# Designing a minibinder against a DUF6869 domain-containing protein

The target is a DUF6869 domain-containing protein from Paracoccaceae.

Target sequence: MSTPLPPELLTKFKDEPDCPAGTVTIDDLAAHWLAAPLGDQPNWAQSCVFVIGEVPGWAWEFVTCALPRLATPIHAVILAAGPLEDLIQAHGLFMIDQIEALAQTSARFRYVLSGVEFYDTDDAAEIDMFERLAKLRGPAMKSGIPVGGPLPAADGVVSVD

Starting binder: MFLSSFYRDEKIEKYLLNKFKRYLKLFIDNNPDEKKDFVKDILEEVDEIDDLEEIVELMEEVLDTLFDPDDDVSEFARELADYPRNKYRFYKRR

The two are predicted to dock like this:
């Protein structure tokens, strides 16, 4: 039941290799984004992720679709330092309750959240948001490298001890 | 029409600079003894650069200098650097 991308967004990328000819959902996009090769220019999937990141609901759906698809700790940190950090920067105050709710139940999401860098701010609402998020993530990544533990299972629940 | 002017203003420049600095700190934290002075010089240099394309090019130079095919940190850093570089280039193309 994933949201289809607007067809006019995909029209710009029809000539790229690997751009699907038919309907692409945000879930399909997450799969293609995680599989995308490194390159010096954004491909269609990376470009679509940047565009949907401008809309809070789409940005959040992307993060939630990508989460179960992560295969490695590197995937988790790329999601954290890229689209999730972007979502928090652009939409965090609007989305904080949804972000917090997922972090309260998903061990994998707490793992991803631990890779997010909080930006400097003197805005009271943003300070409060970061204080709430800091309580819900694992230990701060010392270097942003997830070498201290395996990627939690997609359906892993938060242990209260 | 889906491109937002929000991503073309000075706020996105500051945001992308901070991401690049995070990746440089990654190199310091994981390679402090091998190339400590080189990375410290780069951290001082990046604060004086006000052109994001120059910052992206510096990031690529750092990756080429520090790359070790037997070191997962090098692969990890390339994956992390790919995102902000390509985001900047996406919005620069309009």
């Amino acid at each position: 039941m994933s949201t289809p991308l607007p067809p006019e967004l995909l029209t710009k990328f029809k000539d790229e290799p690997d751009c699907p000819a038919g309907t692409v959902t945000i879930d399909d996009l997450a799969a293609h984004w995680l599989a995308a090769p490194l390159g010096d220019q954004p491909n269609w999937a990376q470009s679509c992720v940047f565009v949907i990141g401008e809309v809070p609901g789409w940005a959040w759906e992307f993060v939630t679709c990508a989460l179960p698809r992560l295969a490695t700790p590197i995937h988790a940190v790329i999601l954290a330092a890229g689209p999730l950090e972007d979502l928090i920067q652009a939409h965090g105050l609007f989305m904080i309750d949804q972000i917090e709710a997922l972090a309260q139940t998903s061990a994998r999401f707490r793992y991803v959240l631990s890779g997010v860098e909080f930006y400097d701010t003197d805005d009271a609402a943003e300070i409060d948001m970061f204080e709430r998020l800091a309580k819900l993530r694992g230990p701060a990544m010392k270097s942003g490298i997830p070498v201290g533990g395996p990627l939690p299972a997609a359906d892993g629940v938060v242990s209260v001890d | 029409m889906f491109l937002s002017s929000f991503y073309r203003d000075e706020k996105i420049e500051k945001y992308l600079l901070n991401k690049f600095k995070r990746y440089l700190k990654l190199f310091i934290d994981n390679n402090p003894d091998e190339k400590k002075d080189f990375v410290k010089d780069i951290l001082e240099e990046v604060d004086e650069i006000d052109d994001l394309e120059e910052i992206v090019e510096l990031m690529e130079e750092v990756l080429d200098t520090l790359f070790d095919p037997d070191d997962d940190v090098s692969e990890f850093a390339r994956e992390l650097a790919d995102y902000p570089r390509n985001k900047y280039r996406f919005y620069k193309r309009r």

All structures and changes in binding described here are computational predictions, and none has been confirmed by measurement.

## Helix 4 and helix 1

Step 1 makes the binder swap Asp82Lys, and predicted binding stays about the same. Asp82, on helix 4, rests against target Leu38 and hydrogen-bonds to target Gln46. Lysine keeps the packing but gives up the bond, while binder Asn86 bonds to Gln46 instead, which may compensate. The starting design remains the baseline, the best design so far and the one each step builds on.

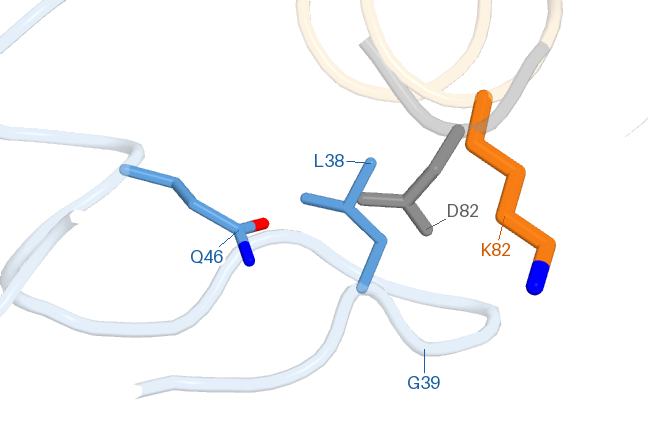
Asp82Lys near target Leu38, Gly39 and Gln46, with the old side chain gray, the new one orange and target residues blue. The close-ups each come from a single predicted structure, whose polar contacts are dashed; some don't hold up in repeat predictions, and the text doesn't count them.

Step 2, Lys25Arg on helix 1, is predicted to bind more tightly. Neither side chain holds a steady contact with the target. Elsewhere, binder Tyr15 gains a hydrogen bond to target Glu85, while binder Arg22 loses its salt bridge to target Glu117. These mixed changes do not explain the gain. Arg25 joins the baseline.

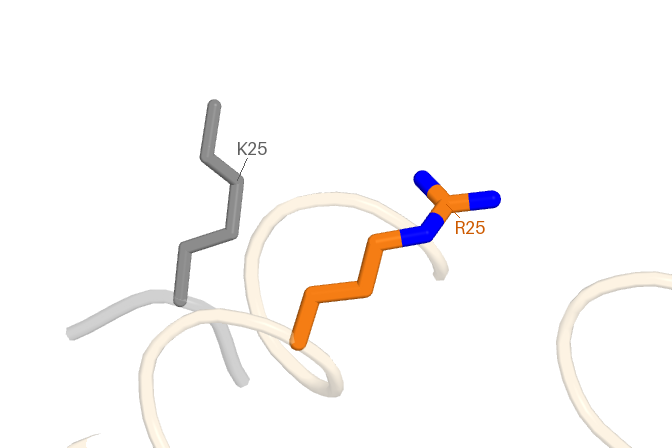
Lys25Arg, with no target residue near enough to draw.

Step 3 tries Arg22Lys/Tyr83Gln and comes out far behind in the prediction. In the baseline, binder Arg22 pairs with target Glu85, and binder Tyr83 sits among target Trp33, Phe50, Gly82 and Pro83 while hydrogen-bonding to target Asp86. The variant cannot be placed reliably on the target. Glutamine probably cannot fill the aromatic ring's place, but the effects of the two swaps are not separated. Both are dropped.

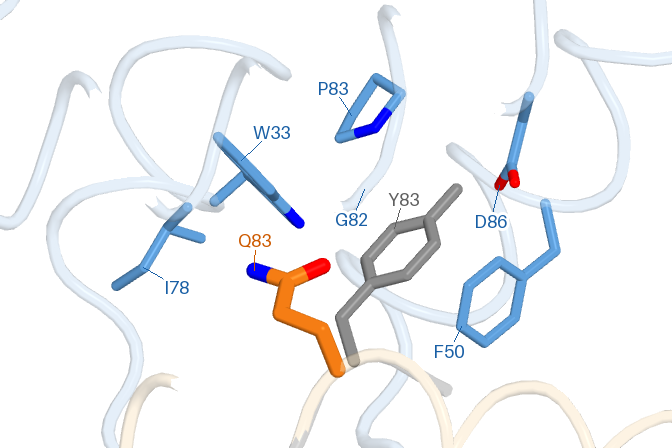
Tyr83Gln among target Trp33, Phe50, Ile78, Gly82, Pro83 and Asp86.

Step 4, Glu79Phe on helix 4, is computed to be strongly unfavorable. Glutamate touches target Leu38, whereas phenylalanine also reaches target Trp33, Ile78, Ala81 and Gly82. Meanwhile, binder Lys11 loses its salt bridge to target Glu126, and binder Tyr15 leaves target Glu85. The bulky ring may gain its local packing by disturbing how helix 1 sits. The baseline keeps Glu79.

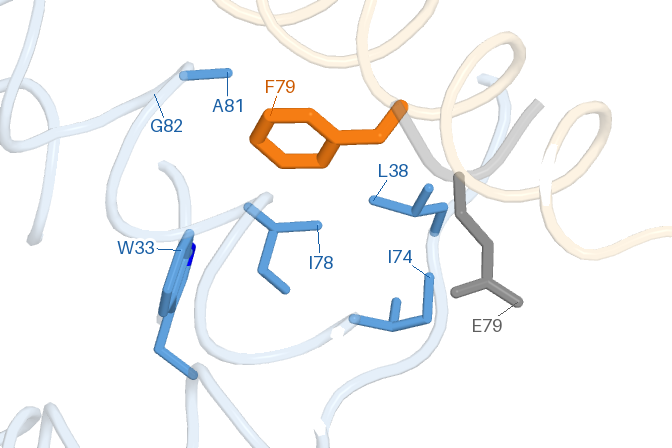
Glu79Phe beside target Trp33, Leu38, Ile74, Ile78, Ala81 and Gly82.

## The edges of the interface and the binder's C-terminal end

With Leu26Lys/Arg93Tyr in step 5, the modelled interface deteriorates sharply. Binder Leu26 has no persistent partner, while lysine reaches target Glu117, Ser143 and Gly144. Near the binder's C-terminus, Arg93 grazes target Gln41 and Pro42, and tyrosine makes no lasting contact. Binder Lys11 and Tyr15 again lose target Glu126 and Glu85, respectively. Either swap could be responsible, and neither is kept.

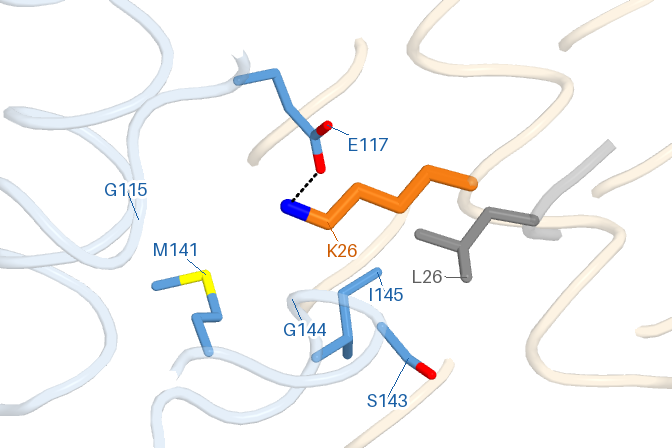
Leu26Lys with nearby target residues, including Glu117, Ser143, Gly144 and Ile145.

Step 6, Asp82Leu/Phe90Leu, is predicted to bind much more weakly. Binder Leu82 still meets target Leu38 but cannot bond to target Gln46 through its side chain. Binder Phe90 lies against target Ser47, Phe50 and Val51, and leucine there trades Val51 for target Phe13. The binder also shifts on the target. Since losing the Asp82 bond is tolerated in step 1, suspicion falls on the missing ring, though it is not tested alone. The baseline stands.

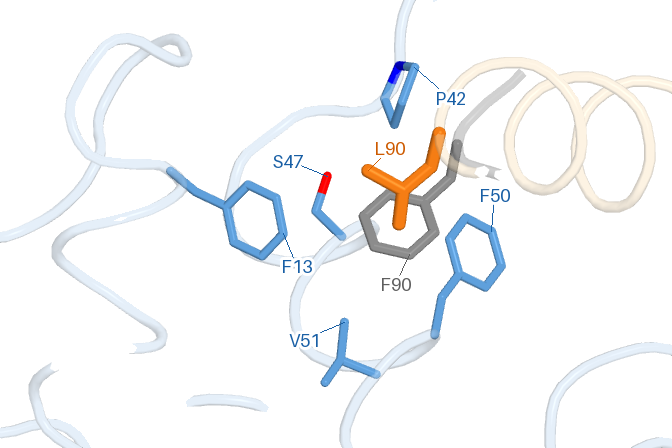
Phe90Leu against target Phe13, Pro42, Ser47, Phe50 and Val51.

Step 7 introduces Tyr15Trp/Pro32Asp, which scores below the baseline in the prediction. Binder Tyr15 hydrogen-bonds to target Glu85 and Asp86, whereas tryptophan retains only the packing against target Gln89. Binder position 32, in a loop, has no regular partner before or after. The acidic patch plausibly prefers the tyrosine hydroxyl, although replacing a loop proline could also matter. Both swaps are discarded.

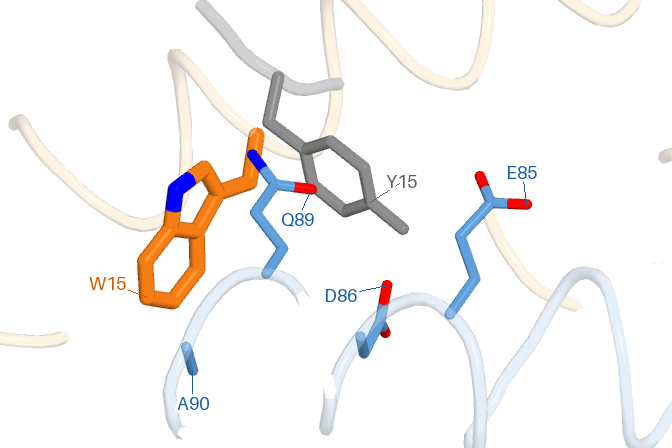
Tyr15Trp next to target Glu85, Asp86, Gln89 and Ala90.

In step 8, Arg89Asp/Phe90Leu is computed to be highly unfavorable. Binder Arg89 hydrogen-bonds to the backbone of target Gly39 and Asp40. Aspartate, shorter and negatively charged, loses hold of this loop and may be repelled by Asp40. Binder Leu90 repeats its contacts from step 6, and the binder shifts again. That recurrence points toward a need for Phe90, but the charge reversal may contribute too. Neither swap goes forward.

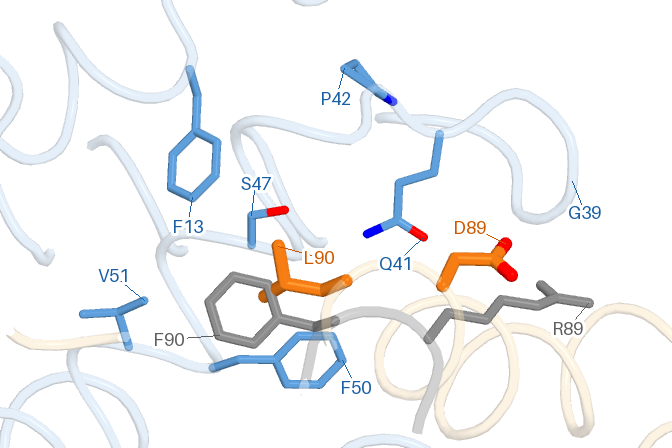
Arg89Asp/Phe90Leu with target residues including Phe13, Gly39, Pro42, Ser47, Phe50 and Val51.

## Helix 1 and the acidic patch

Step 9, Lys11Val/Phe27Met, comes out ahead in the prediction. Valine gives up the salt bridge from binder Lys11 to target Glu126, and binder position 27 has no stable target contact in either form. Elsewhere, binder Lys19 regains a salt bridge to target Asp86, binder Arg22 bonds to the backbone of target Gly115, and binder Leu3 meets target Glu54, although binder Tyr15 leaves target Glu85 and Gln89.

Helix 1 may settle more favorably, but neither swap can be credited alone. The step also suggests that losing the Glu126 and Glu85 contacts is not enough to explain the earlier setbacks. Both swaps join Arg25 in the baseline.

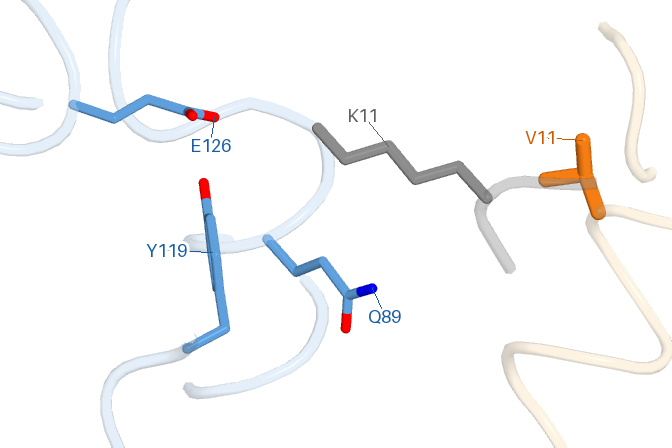
Lys11Val near target Gln89, Tyr119 and Glu126.

Step 10 tests Ser4His/Arg22Lys and is predicted to bind more weakly. The backbone of binder Ser4, in the N-terminal loop, hydrogen-bonds to target Glu54, a link that disappears with histidine. Binder Lys22 preserves the bonds to target Glu85 and Gly115 but not the salt bridge to target Glu117. Arginine's broad guanidinium group may span these acids better, though the loop change could equally be the cause. The baseline is unchanged.

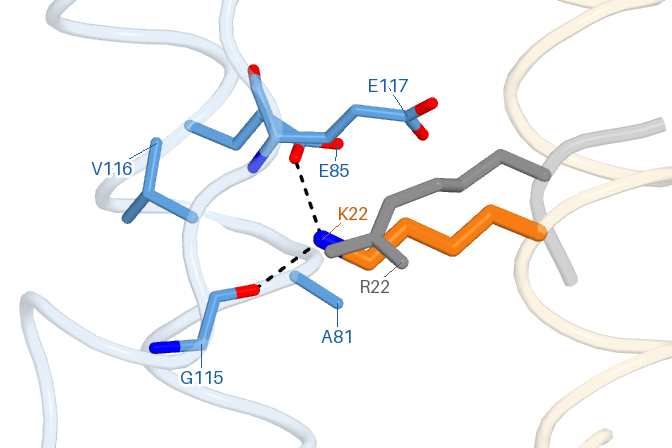
Arg22Lys among target Ala81, Glu85, Gly115, Val116 and Glu117.

In step 11, Arg22Lys/Glu79Phe, the modelled interface deteriorates greatly. Binder Lys22 keeps the salt bridge to target Glu85 but loses the polar links to target Glu117 and Gly115. Binder Glu79 now rests on target Ile74, whereas phenylalanine takes up the same site as in step 4, including target Ala81 and Gly82. Binder Tyr23 loses contacts with those very residues, suggesting that the rings compete. Glu79Phe could account for much of the loss, and both swaps are rejected.

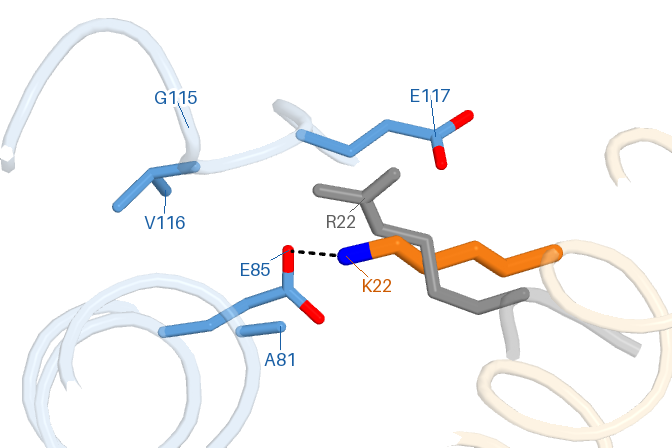
Arg22Lys with target Ala81, Glu85 and the stretch from Gly115 to Glu117.

## Around target Ile145 and Ile74, and the supporting helices

Step 12, Asn30Tyr on helix 1, comes out about level in the prediction. Asparagine only brushes target Gly144 and Ile145, while tyrosine lies against target Ile145, Pro146 and Val147. An aromatic ring suits this nonpolar loop chemically, yet the extra packing brings no clear computed benefit. Asn30 stays.

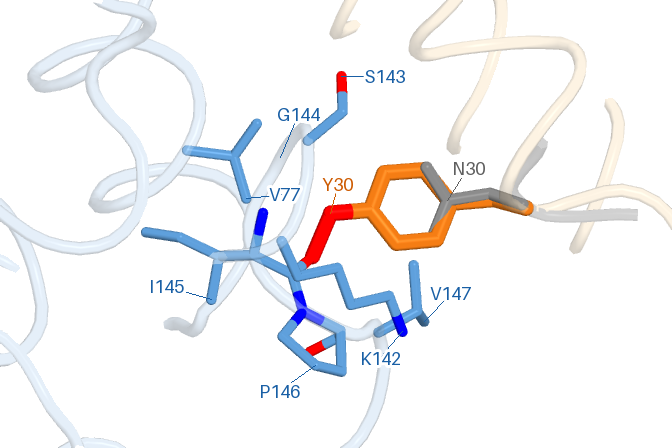
Asn30Tyr beside target Val77 and the stretch from Lys142 to Val147.

Step 13 combines Glu75Gln/Glu79Phe on helix 4 and scores far below the baseline in the prediction. Binder Glu75 has no consistent partner, and glutamine only skims target Ile74. Binder Phe79 again occupies the surface around target Ala81 and Gly82, and binder Tyr23 loses its hydrogen bonds to their backbone. This supports the idea that the added ring interferes with helix 1. Neither swap is retained.

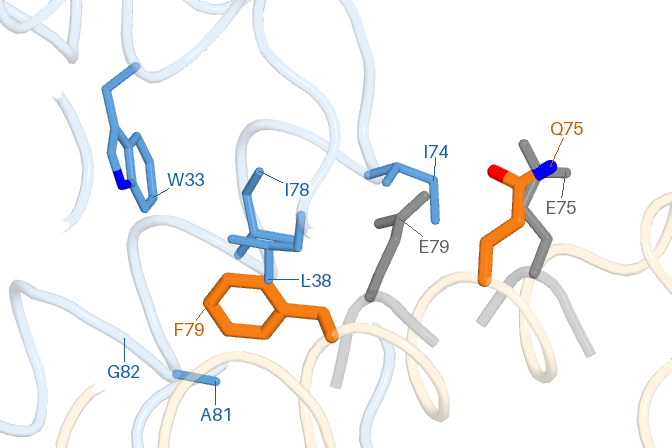
Glu75Gln/Glu79Phe, with the old binder overlaid on the new pose, near target Trp33, Leu38, Ile74, Ile78, Ala81 and Gly82.

Step 14, Lys40Glu on binder helix 2, is predicted to bind far more weakly. Neither side chain engages the target steadily, yet binder Asp82 loses its bond to target Gln46, and binder Arg89 loses contact with target Gly39 and Gln41. Direct contacts offer no explanation. The charge reversal might disturb the binder's fold or reduce its attraction to this acidic target. Lys40 is kept.

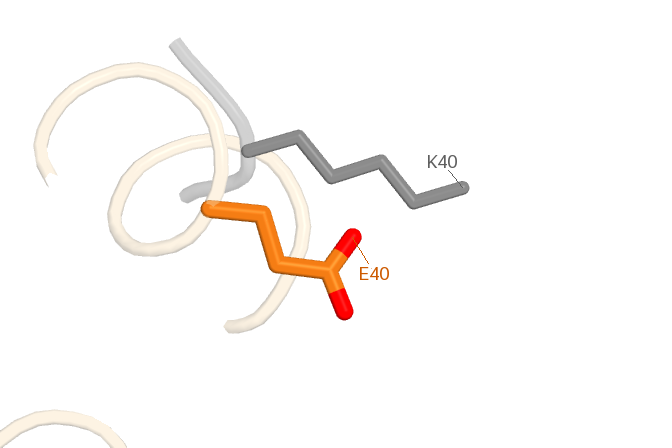
Lys40Glu, with no target residue within drawing range.

Step 15 makes Glu75Gln alone, and computed binding is essentially unchanged. Neither residue maintains a target contact, so the baseline stays as it is. With this swap neutral by itself, the large loss in step 13 most likely belongs to Glu79Phe.

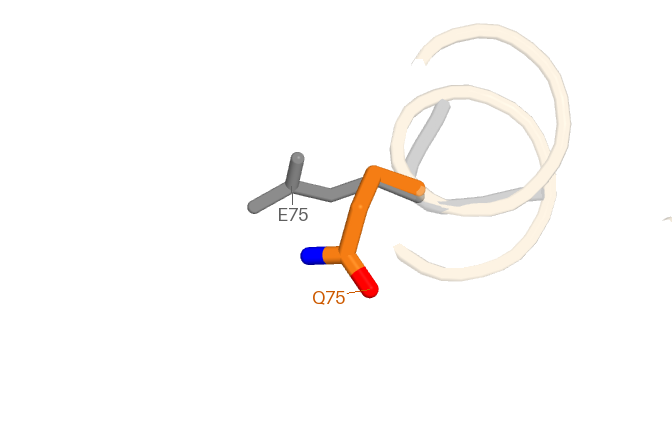
Glu75Gln, with no target residue close enough to show.

## The whole interface

The best design is the one from step 9, carrying Lys11Val/Lys25Arg/Phe27Met. It is predicted to bind far more tightly than the starting design, and its interface is modelled with confidence. None of its new side chains contacts the target steadily, so their benefit is presumably indirect.

Final binder: MFLSSFYRDEVIEKYLLNKFKRYLRLMIDNNPDEKKDFVKDILEEVDEIDDLEEIVELMEEVLDTLFDPDDDVSEFARELADYPRNKYRFYKRR

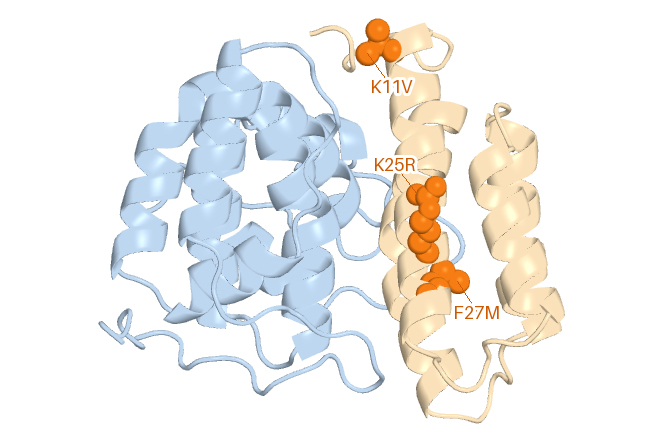
The final complex, with the target pale blue, the binder pale orange and the side chains that differ from the start as orange spheres.

The predictions favor a binder whose helix 1 offers positive charges and hydrogen-bond donors. Binder Tyr15, Lys19 and Arg22 serve the acidic patch of target Glu85, Asp86 and Glu117, while binder Tyr23 bonds to the backbone of target Ala81 and Gly82. On helix 4, they favor aromatic side chains at Tyr83 and Phe90, both against target Phe50, and a long donor such as Arg89 for the target loop at Gly39 and Asp40. These preferences rest on modelled contacts and paired swaps, so each residue's share is uncertain.

The computed results tolerate lysine at binder position 82, tyrosine at 30 and glutamine at 75. They argue most directly against phenylalanine at 79, despite its added packing, and against glutamate at 40, even though that position has no steady contact with the target.